# Fitting a helical minibinder to a PTS EIIA domain

How can a small protein cover a hydrophobic patch ringed by charged side chains and exposed backbone? Burying nonpolar surface is favorable, but each polar group stripped of water needs a new partner. Here a 91-residue minibinder meets this problem on a bacterial PTS EIIA type-2 domain-containing protein. All structures and binding outcomes below are computed, not measured.

Target sequence: MKLSTLINPGLIFPDLAENSKETLLSSLIDSLCLTDSSLKNSTINQLILKREELCSTALDNYVAVPHARIPGISKTYACIGICEKGVDFGSIDELKTKIFILILHPENAGNFHLEILRSVANIFGQKDIVEEILSKKNKDQIFQIIKSNEQQ

Starting binder: SEAANRQAFADAKEFVRGLAALIRKRVAKLRGEVGRRSARELEEIEREGLEGLDRKLAQGVESDDRIIMDVLKTHFRFAVKVSEAARRQRQ

Predicted starting complex, target first:
Amino acid sequence: MKLSTLINPGLIFPDLAENSKETLLSSLIDSLCLTDSSLKNSTINQLILKREELCSTALDNYVAVPHARIPGISKTYACIGICEKGVDFGSIDELKTKIFILILHPENAGNFHLEILRSVANIFGQKDIVEEILSKKNKDQIFQIIKSNEQQ
Amino acid sequence: SEAANRQAFADAKEFVRGLAALIRKRVAKLRGEVGRRSARELEEIEREGLEGLDRKLAQGVESDDRIIMDVLKTHFRFAVKVSEAARRQRQ
Repeated sequence: MKLSTLINPGLIFPDLAENSKETLLSSLIDSLCLTDSSLKNSTINQLILKREELCSTALDNYVAVPHARIPGISKTYACIGICEKGVDFGSIDELKTKIFILILHPENAGNFHLEILRSVANIFGQKDIVEEILSKKNKDQIFQIIKSNEQQ
Repeated sequence: SEAANRQAFADAKEFVRGLAALIRKRVAKLRGEVGRRSARELEEIEREGLEGLDRKLAQGVESDDRIIMDVLKTHFRFAVKVSEAARRQRQ
């Protein structure tokens, strides 16, 4: 399953302004939950932070993949947050994280999340693509960059 | 269960192979776009990246979330290096 099948421009939040890990994730989770009333904000926030505390989900090149298994959801959810100023997520390259690919899994998803993580690696492992995404403020343009670079 | 563990290990191996394939595909594309010195640099980064992923697989990669993240972080490090090497040749 490709990342672009889980998101649309309405699930890209390009103007996050929080300056800490906890407040950034809370804002991103709030934004996602506003798109689907079945999502329980407080539960998701607790589980995402609990998972993040085990080991950072920060990747190199300004990217992080915050994720958790969420009881009571029947499908995988994803969204993308962008914070131009960046937040310290503890990446190995020590760069501030600017792109946040949030992924929520059903408890019994098995290894389904590995296909999504491979899709993330395919797109966001390309430095030029990350820089192109960061240069845009328009969620439709950002979505098209993602979709165009999954074909490979 | 033993069956679940075998499937989880097989899935982790396929994940590592998928990441290795992304590195190979990217290097193959860029190698044709750069000069000989830069092509050699890309091939060395590819070799290092593939060896790094092979080491993670040899450590008995499980479908444990922490281990999967370690593999993914390893991949990103080398994928970014490939992009950097190619960029230097375009400038």

The binder uses helices 1 and 3 to contact the site. Each mutant is made from the best design so far and compared with it, and substitutions carry forward only where stated. Target residues are labelled as such; all others are the binder's.

## Helix 3 and the hydrophobic patch

The first mutant pairs E14V with I68V. E14 grazes target R118, and I68 rests on target L114. Predicted binding is essentially unchanged. V14 has no lasting contact, while V68 still reaches the leucine, suggesting that a smaller side chain suffices there. A hydrogen bond from S63 to target N111 disappears at no evident cost.

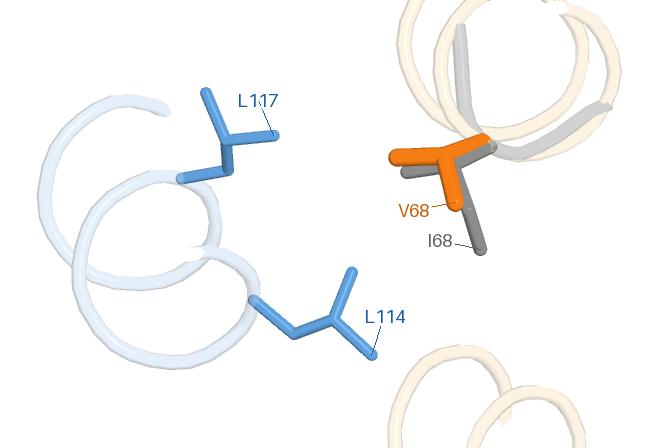
I68V beside target L114 and L117, with the old side chain gray, the new one orange and target residues blue. Each close-up shows one of several predicted models, with close polar atoms joined by dashes; the description keeps to bonds found in a majority of the models.

Next come K73Q, A79P and R87E. K73 hydrogen-bonds to the backbone of target S56 and touches target I92, A79 lies against target G125, and R87 forms salt bridges with target D128 and E131. The mutant ranks far lower. Q73 bonds to the backbone of target S56 and A58, but P79 only skims the glycine and E87 loses its partners. Proline may distort helix 3, and glutamate may be repelled by the target's acids.

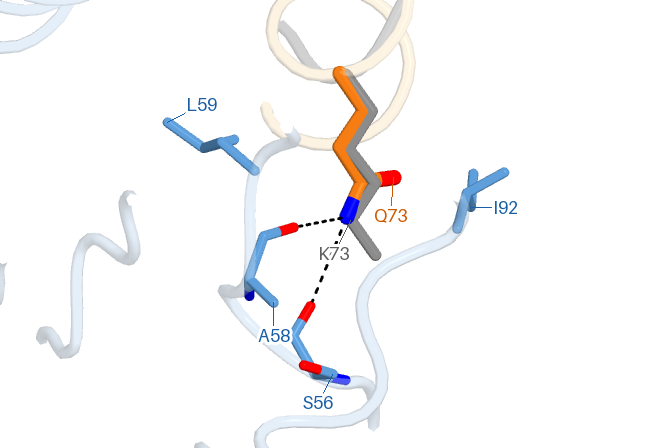
K73Q with target S56, A58, L59 and I92.

K73L, F76I and A79E revisit two of those positions and alter F76, whose ring spans target L59, D60, A121, F124 and G125. Predicted binding is reduced. L73 trades its backbone bond for more packing, E79 still meets target G125, and I76 retains only target L59 and D60. Losing the ring's reach is one plausible cause.

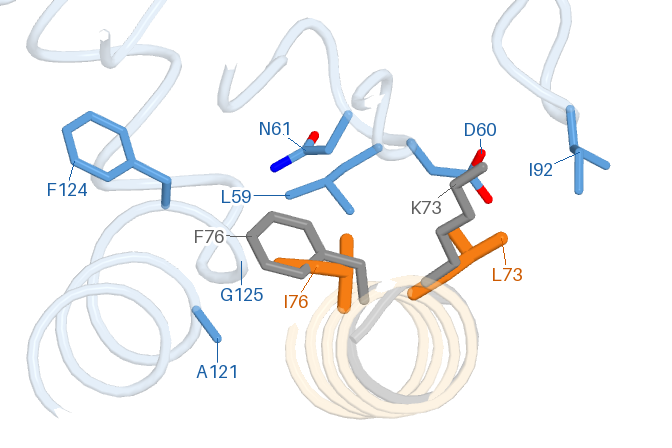
F76I and K73L among target L59, D60, I92, A121, F124 and G125.

On helix 1, F15H replaces a ring lying across target L114, L117 and R118. The modelled interface deteriorates sharply. Of these partners, histidine keeps only target L114. This lone substitution suggests that a smaller, more polar ring covers the nonpolar surface poorly.

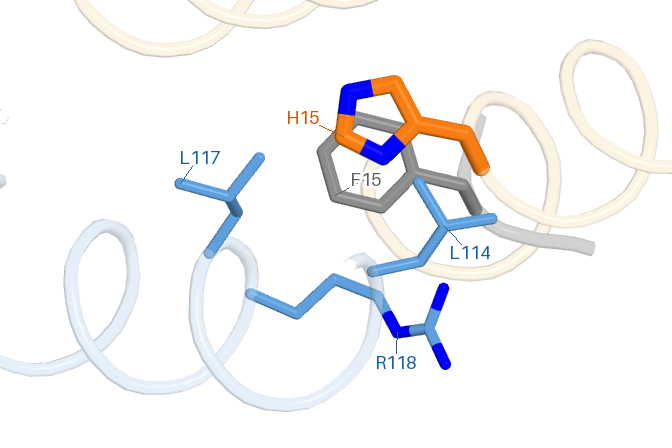
F15H with target L114, L117 and R118.

K73E and R77E reverse two charges: K73 contacts target S56 and I92, while R77 lightly brushes target D60 and I92. The pair is predicted to be strongly deleterious. No reliable binding arrangement emerges, so new contacts cannot be read, but repulsion from target D60 is a reasonable guess.

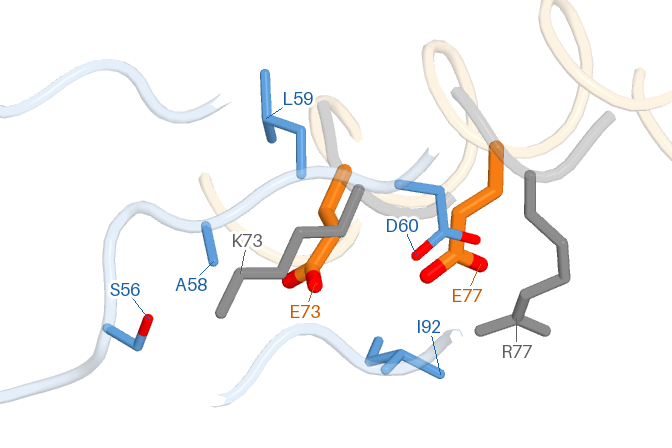
K73E and R77E, laid onto the earlier design's pose, near target S56, D60 and I92.

Another mutant combines L19E, D65G and F76M. L19 leans on target R118, D65 forms a salt bridge with target R51 and a hydrogen bond with target H67, and F76 covers the patch around target F124. It ranks far lower, and its placement is uncertain. Glycine cannot replace the aspartate's side-chain bonds, though any of the three substitutions could contribute.

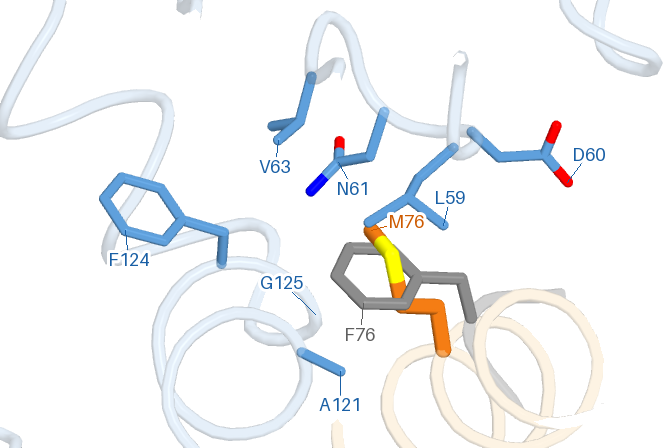
F76M with target L59, A121, F124 and G125.

L72A shortens a leucine seated against target L59 and L117. The result is a poorer predicted binder. Alanine scarcely reaches target L59, probably leaving a gap in the hydrophobic packing.

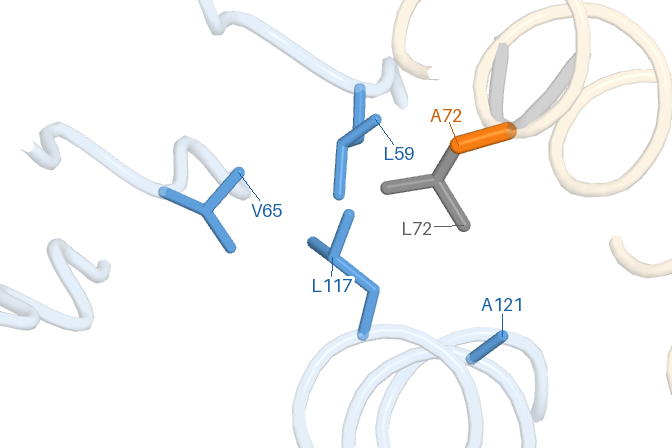
L72A with target L59, V65, L117 and A121.

L72V changes the same leucine, alongside A8K and D11Y. A8 grazes target N111, and D11 hydrogen-bonds to it. Predicted binding is reduced. V72 still touches both target leucines, whereas K8 and Y11 make only glancing contacts. The lost hydrogen bond or a looser valine fit could be responsible.

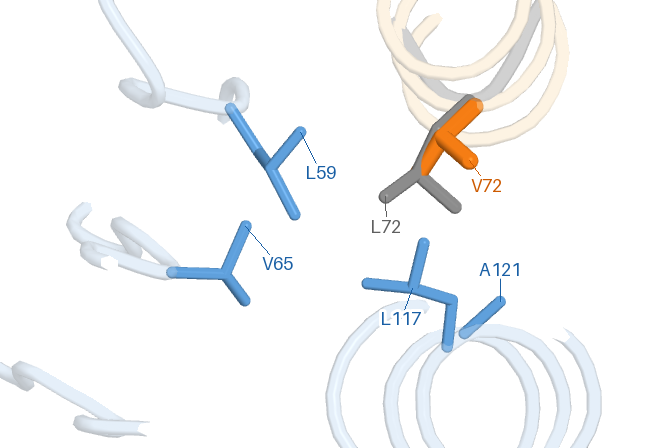
L72V with target L59, V65, L117 and A121.

## Helix 1 opposite target R118

L22D puts a charge in place of a leucine touching target A121 and N122. The mutant ranks higher and becomes the best design so far. D22 forms a salt bridge with target R118 and a hydrogen bond with target N122. The backbone of G18 also bonds to that arginine, and R26 meets target Q126. This edge apparently favors polar partnership over nonpolar cover.

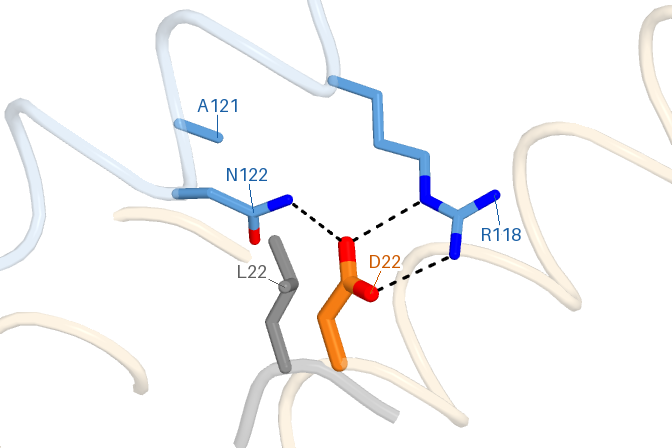
L22D with target R118, A121 and N122.

## The surface around target V65 and H67

M69W and R77M alter a methionine nestled against target T57, V65 and H67 and an arginine just brushing target D60. The modelled interface deteriorates. W69 keeps those partners and adds target L59 and a bond to the backbone of target S56, while D65 loses its packing against target H67. M77 remains marginal. Crowding by tryptophan or the missing positive charge may outweigh the added contacts.

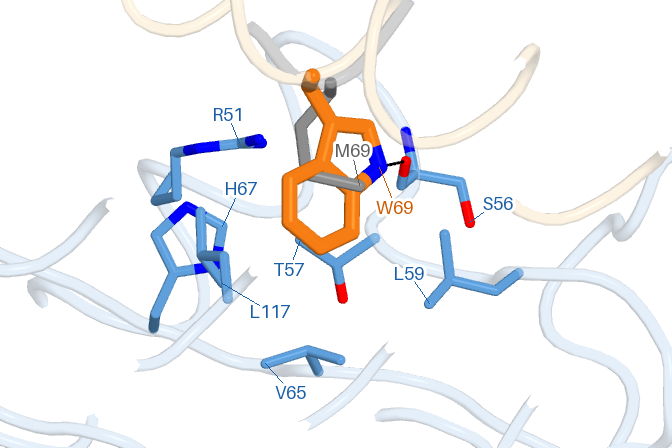
M69W with target S56, T57, L59, V65 and H67.

M69L alone offers target T57, V65 and H67 a hydrophobe of similar size. Predicted binding is greatly reduced. The binder shifts, L69 finds no stable contact, and D65 no longer lies against target R51. Methionine's flexible, unbranched chain probably fits where a branched one cannot.

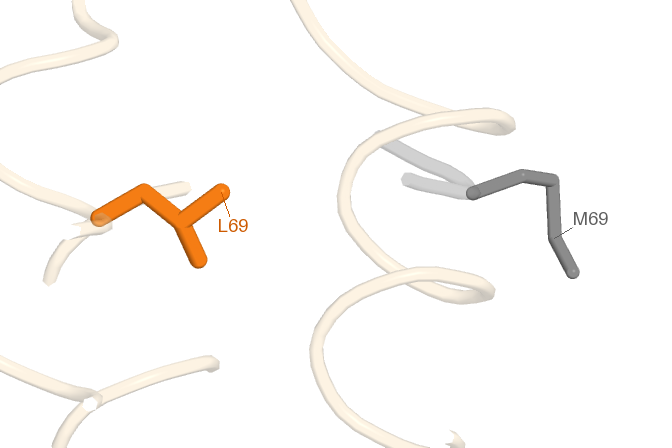
M69L, with the old binder laid onto the new pose and no target residue close enough to be drawn.

## The flanks of the patch and the scaffold behind

G49A, I68T and H75F come together. G49, in helix 2, has no regular target contact, I68 touches target L114, and H75 grazes target A121. The modelled interface improves, and all three carry forward. T68 keeps its leucine contact, F75 settles against target A121 and N122, and A49 stays out of contact. Added nonpolar cover from phenylalanine and helix stabilization by alanine are both plausible, but neither is isolated.

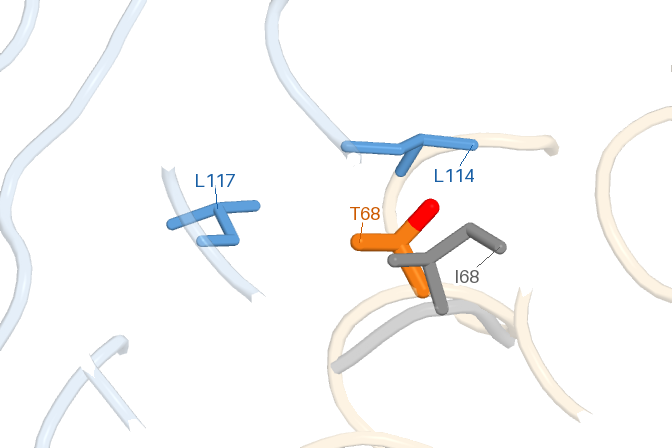
I68T with target L114 and L117.

S63L and A79G change a loop serine, by now without a steady partner, and the alanine against target G125. This mutant ranks lower. L63 gains no contact, G79 hardly reaches the target, and T68 parts from target L114. Glycine may both remove packing and loosen helix 3.

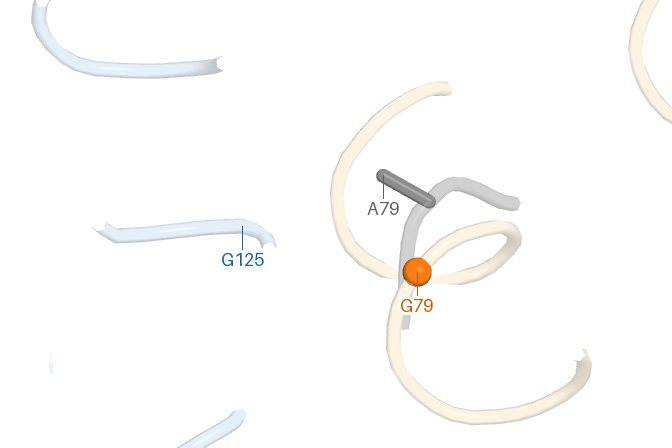
A79G opposite target G125.

S63L is then paired with I23V; neither original residue holds a target contact. Predicted binding is improved, making this the best design so far. The new side chains do not engage the target either. Elsewhere, F15 regains target L117 and D65 regains target H67, both lost with the last accepted mutant, while other hydrogen bonds disappear, including that from D22 to target N122. The contacts do not clearly explain the gain.

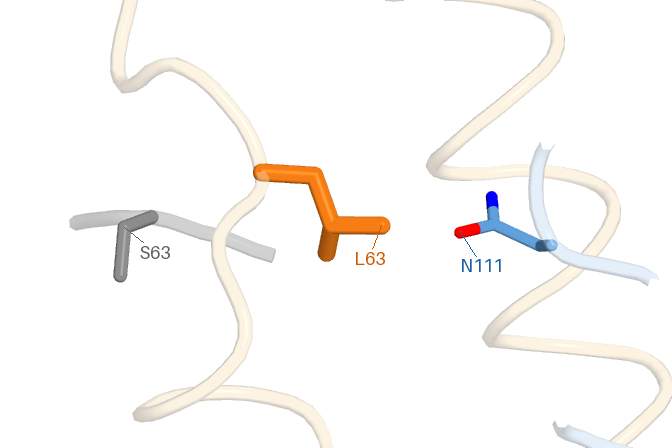
S63L with target N111.

## Helix 3 and the charged rim

A12L, F76R and S83K follow. A12 skims target L114; F76 contacts target L59, V63, A121, F124 and G125; and S83 touches target Q126 and bonds to the backbone of target K127. This is a much poorer predicted binder. L12 makes no lasting contact, R76 bonds to the backbone of target L59, D60, N61 and F124, and K83 pairs with target D128. These polar contacts probably cannot repay the loss of aromatic packing and the cost of burying a charge.

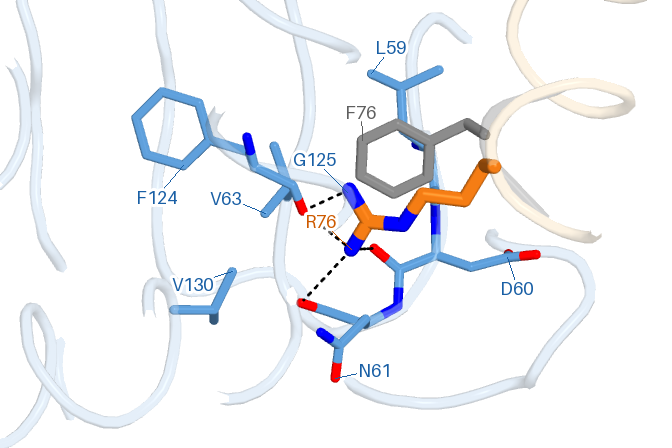
F76R with target L59, D60, N61, V63, F124 and G125.

V23L, E33R and T68I change two residues without target partners and the threonine against target L114. The combination is predicted to be about neutral. I68 touches the same leucine, and L23 and R33 remain unengaged. Position 68 seems to tolerate various beta-branched side chains.

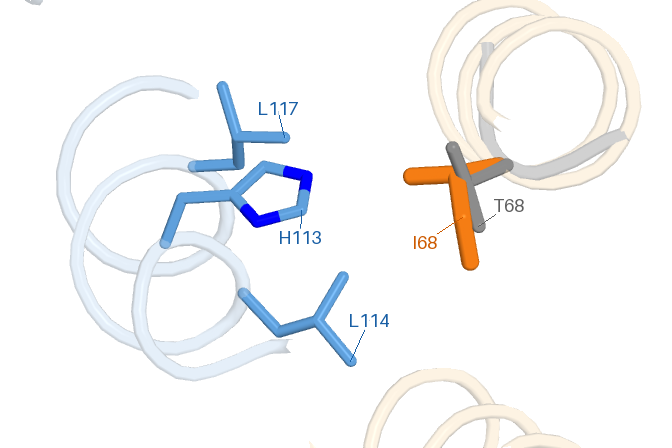
T68I with target H113, L114 and L117.

R77Y replaces an arginine that now forms a salt bridge with target D60 and rests on target I92. The mutant ranks far lower. Tyrosine holds neither contact, and F15 and D65 lose target L117 and H67, respectively. A long, positive side chain apparently helps anchor this edge.

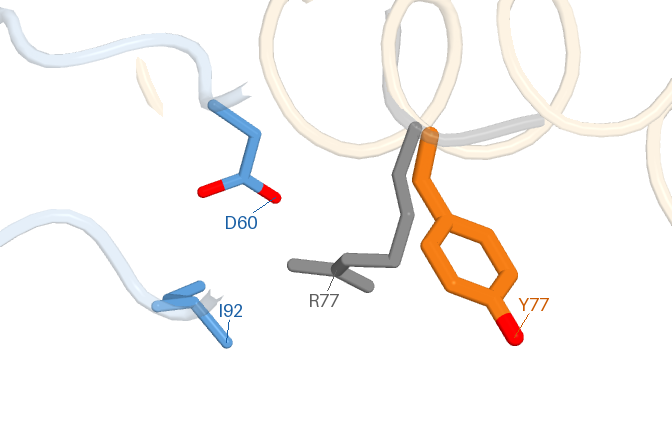
R77Y with target D60 and I92.

D22E, S83M and R87E alter three polar sites. D22 pairs with target R118, S83 bonds to the backbone of target K127, and R87 bridges to target D128 and E131. Predicted binding is reduced. E22 touches target N122 but loses the salt bridge, M83 lies along target Q126, K127 and D128 without the hydrogen bond, and E87 disengages. Any of these losses could matter.

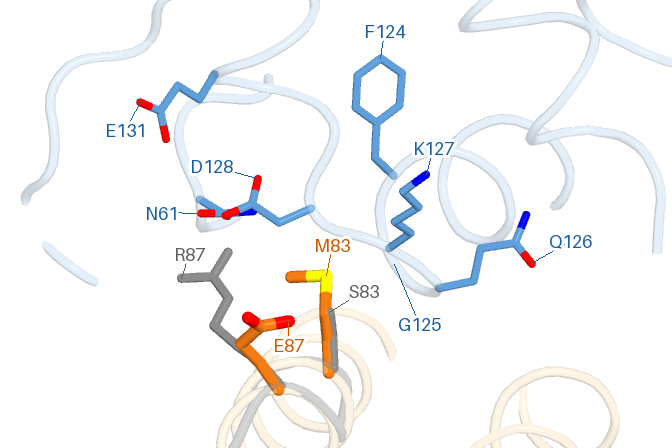
S83M and R87E with target Q126, K127, D128 and E131.

## The interface as a whole

The overall best design carries L22D, I23V, G49A, S63L, I68T and H75F. It ranks far higher than the starting binder, and its interface is predicted with confidence.

Final binder: SEAANRQAFADAKEFVRGLAADVRKRVAKLRGEVGRRSARELEEIEREALEGLDRKLAQGVELDDRITMDVLKTFFRFAVKVSEAARRQRQ

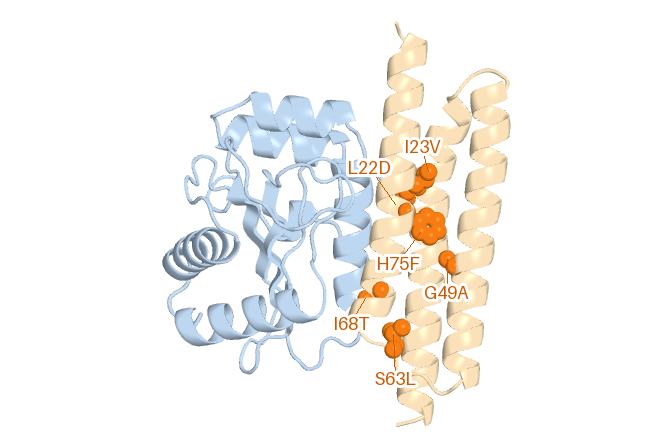
The final complex, with the target pale blue, the binder pale orange and side chains that differ from the start as orange spheres.

The predictions favor a closely fitted nonpolar center: phenylalanine at 15 over target L114 and L117, flexible methionine at 69 against target V65 and H67, and leucine at 72 reaching target L59. Single substitutions support each choice. Combined substitutions also point to phenylalanine at 76, and possibly at 75, while 68 accepts isoleucine, valine or threonine.

At the rim they favor complementary charges, most clearly aspartate at 22 for target R118 and arginine at 77 for target D60. Less direct evidence supports aspartate at 65 for target R51 and H67, and arginine at 87 for target D128 and E131. They argue against shrinking the central hydrophobes or making them polar, branching at 69, placing acids opposite the target's acids, and putting proline or glycine into helix 3.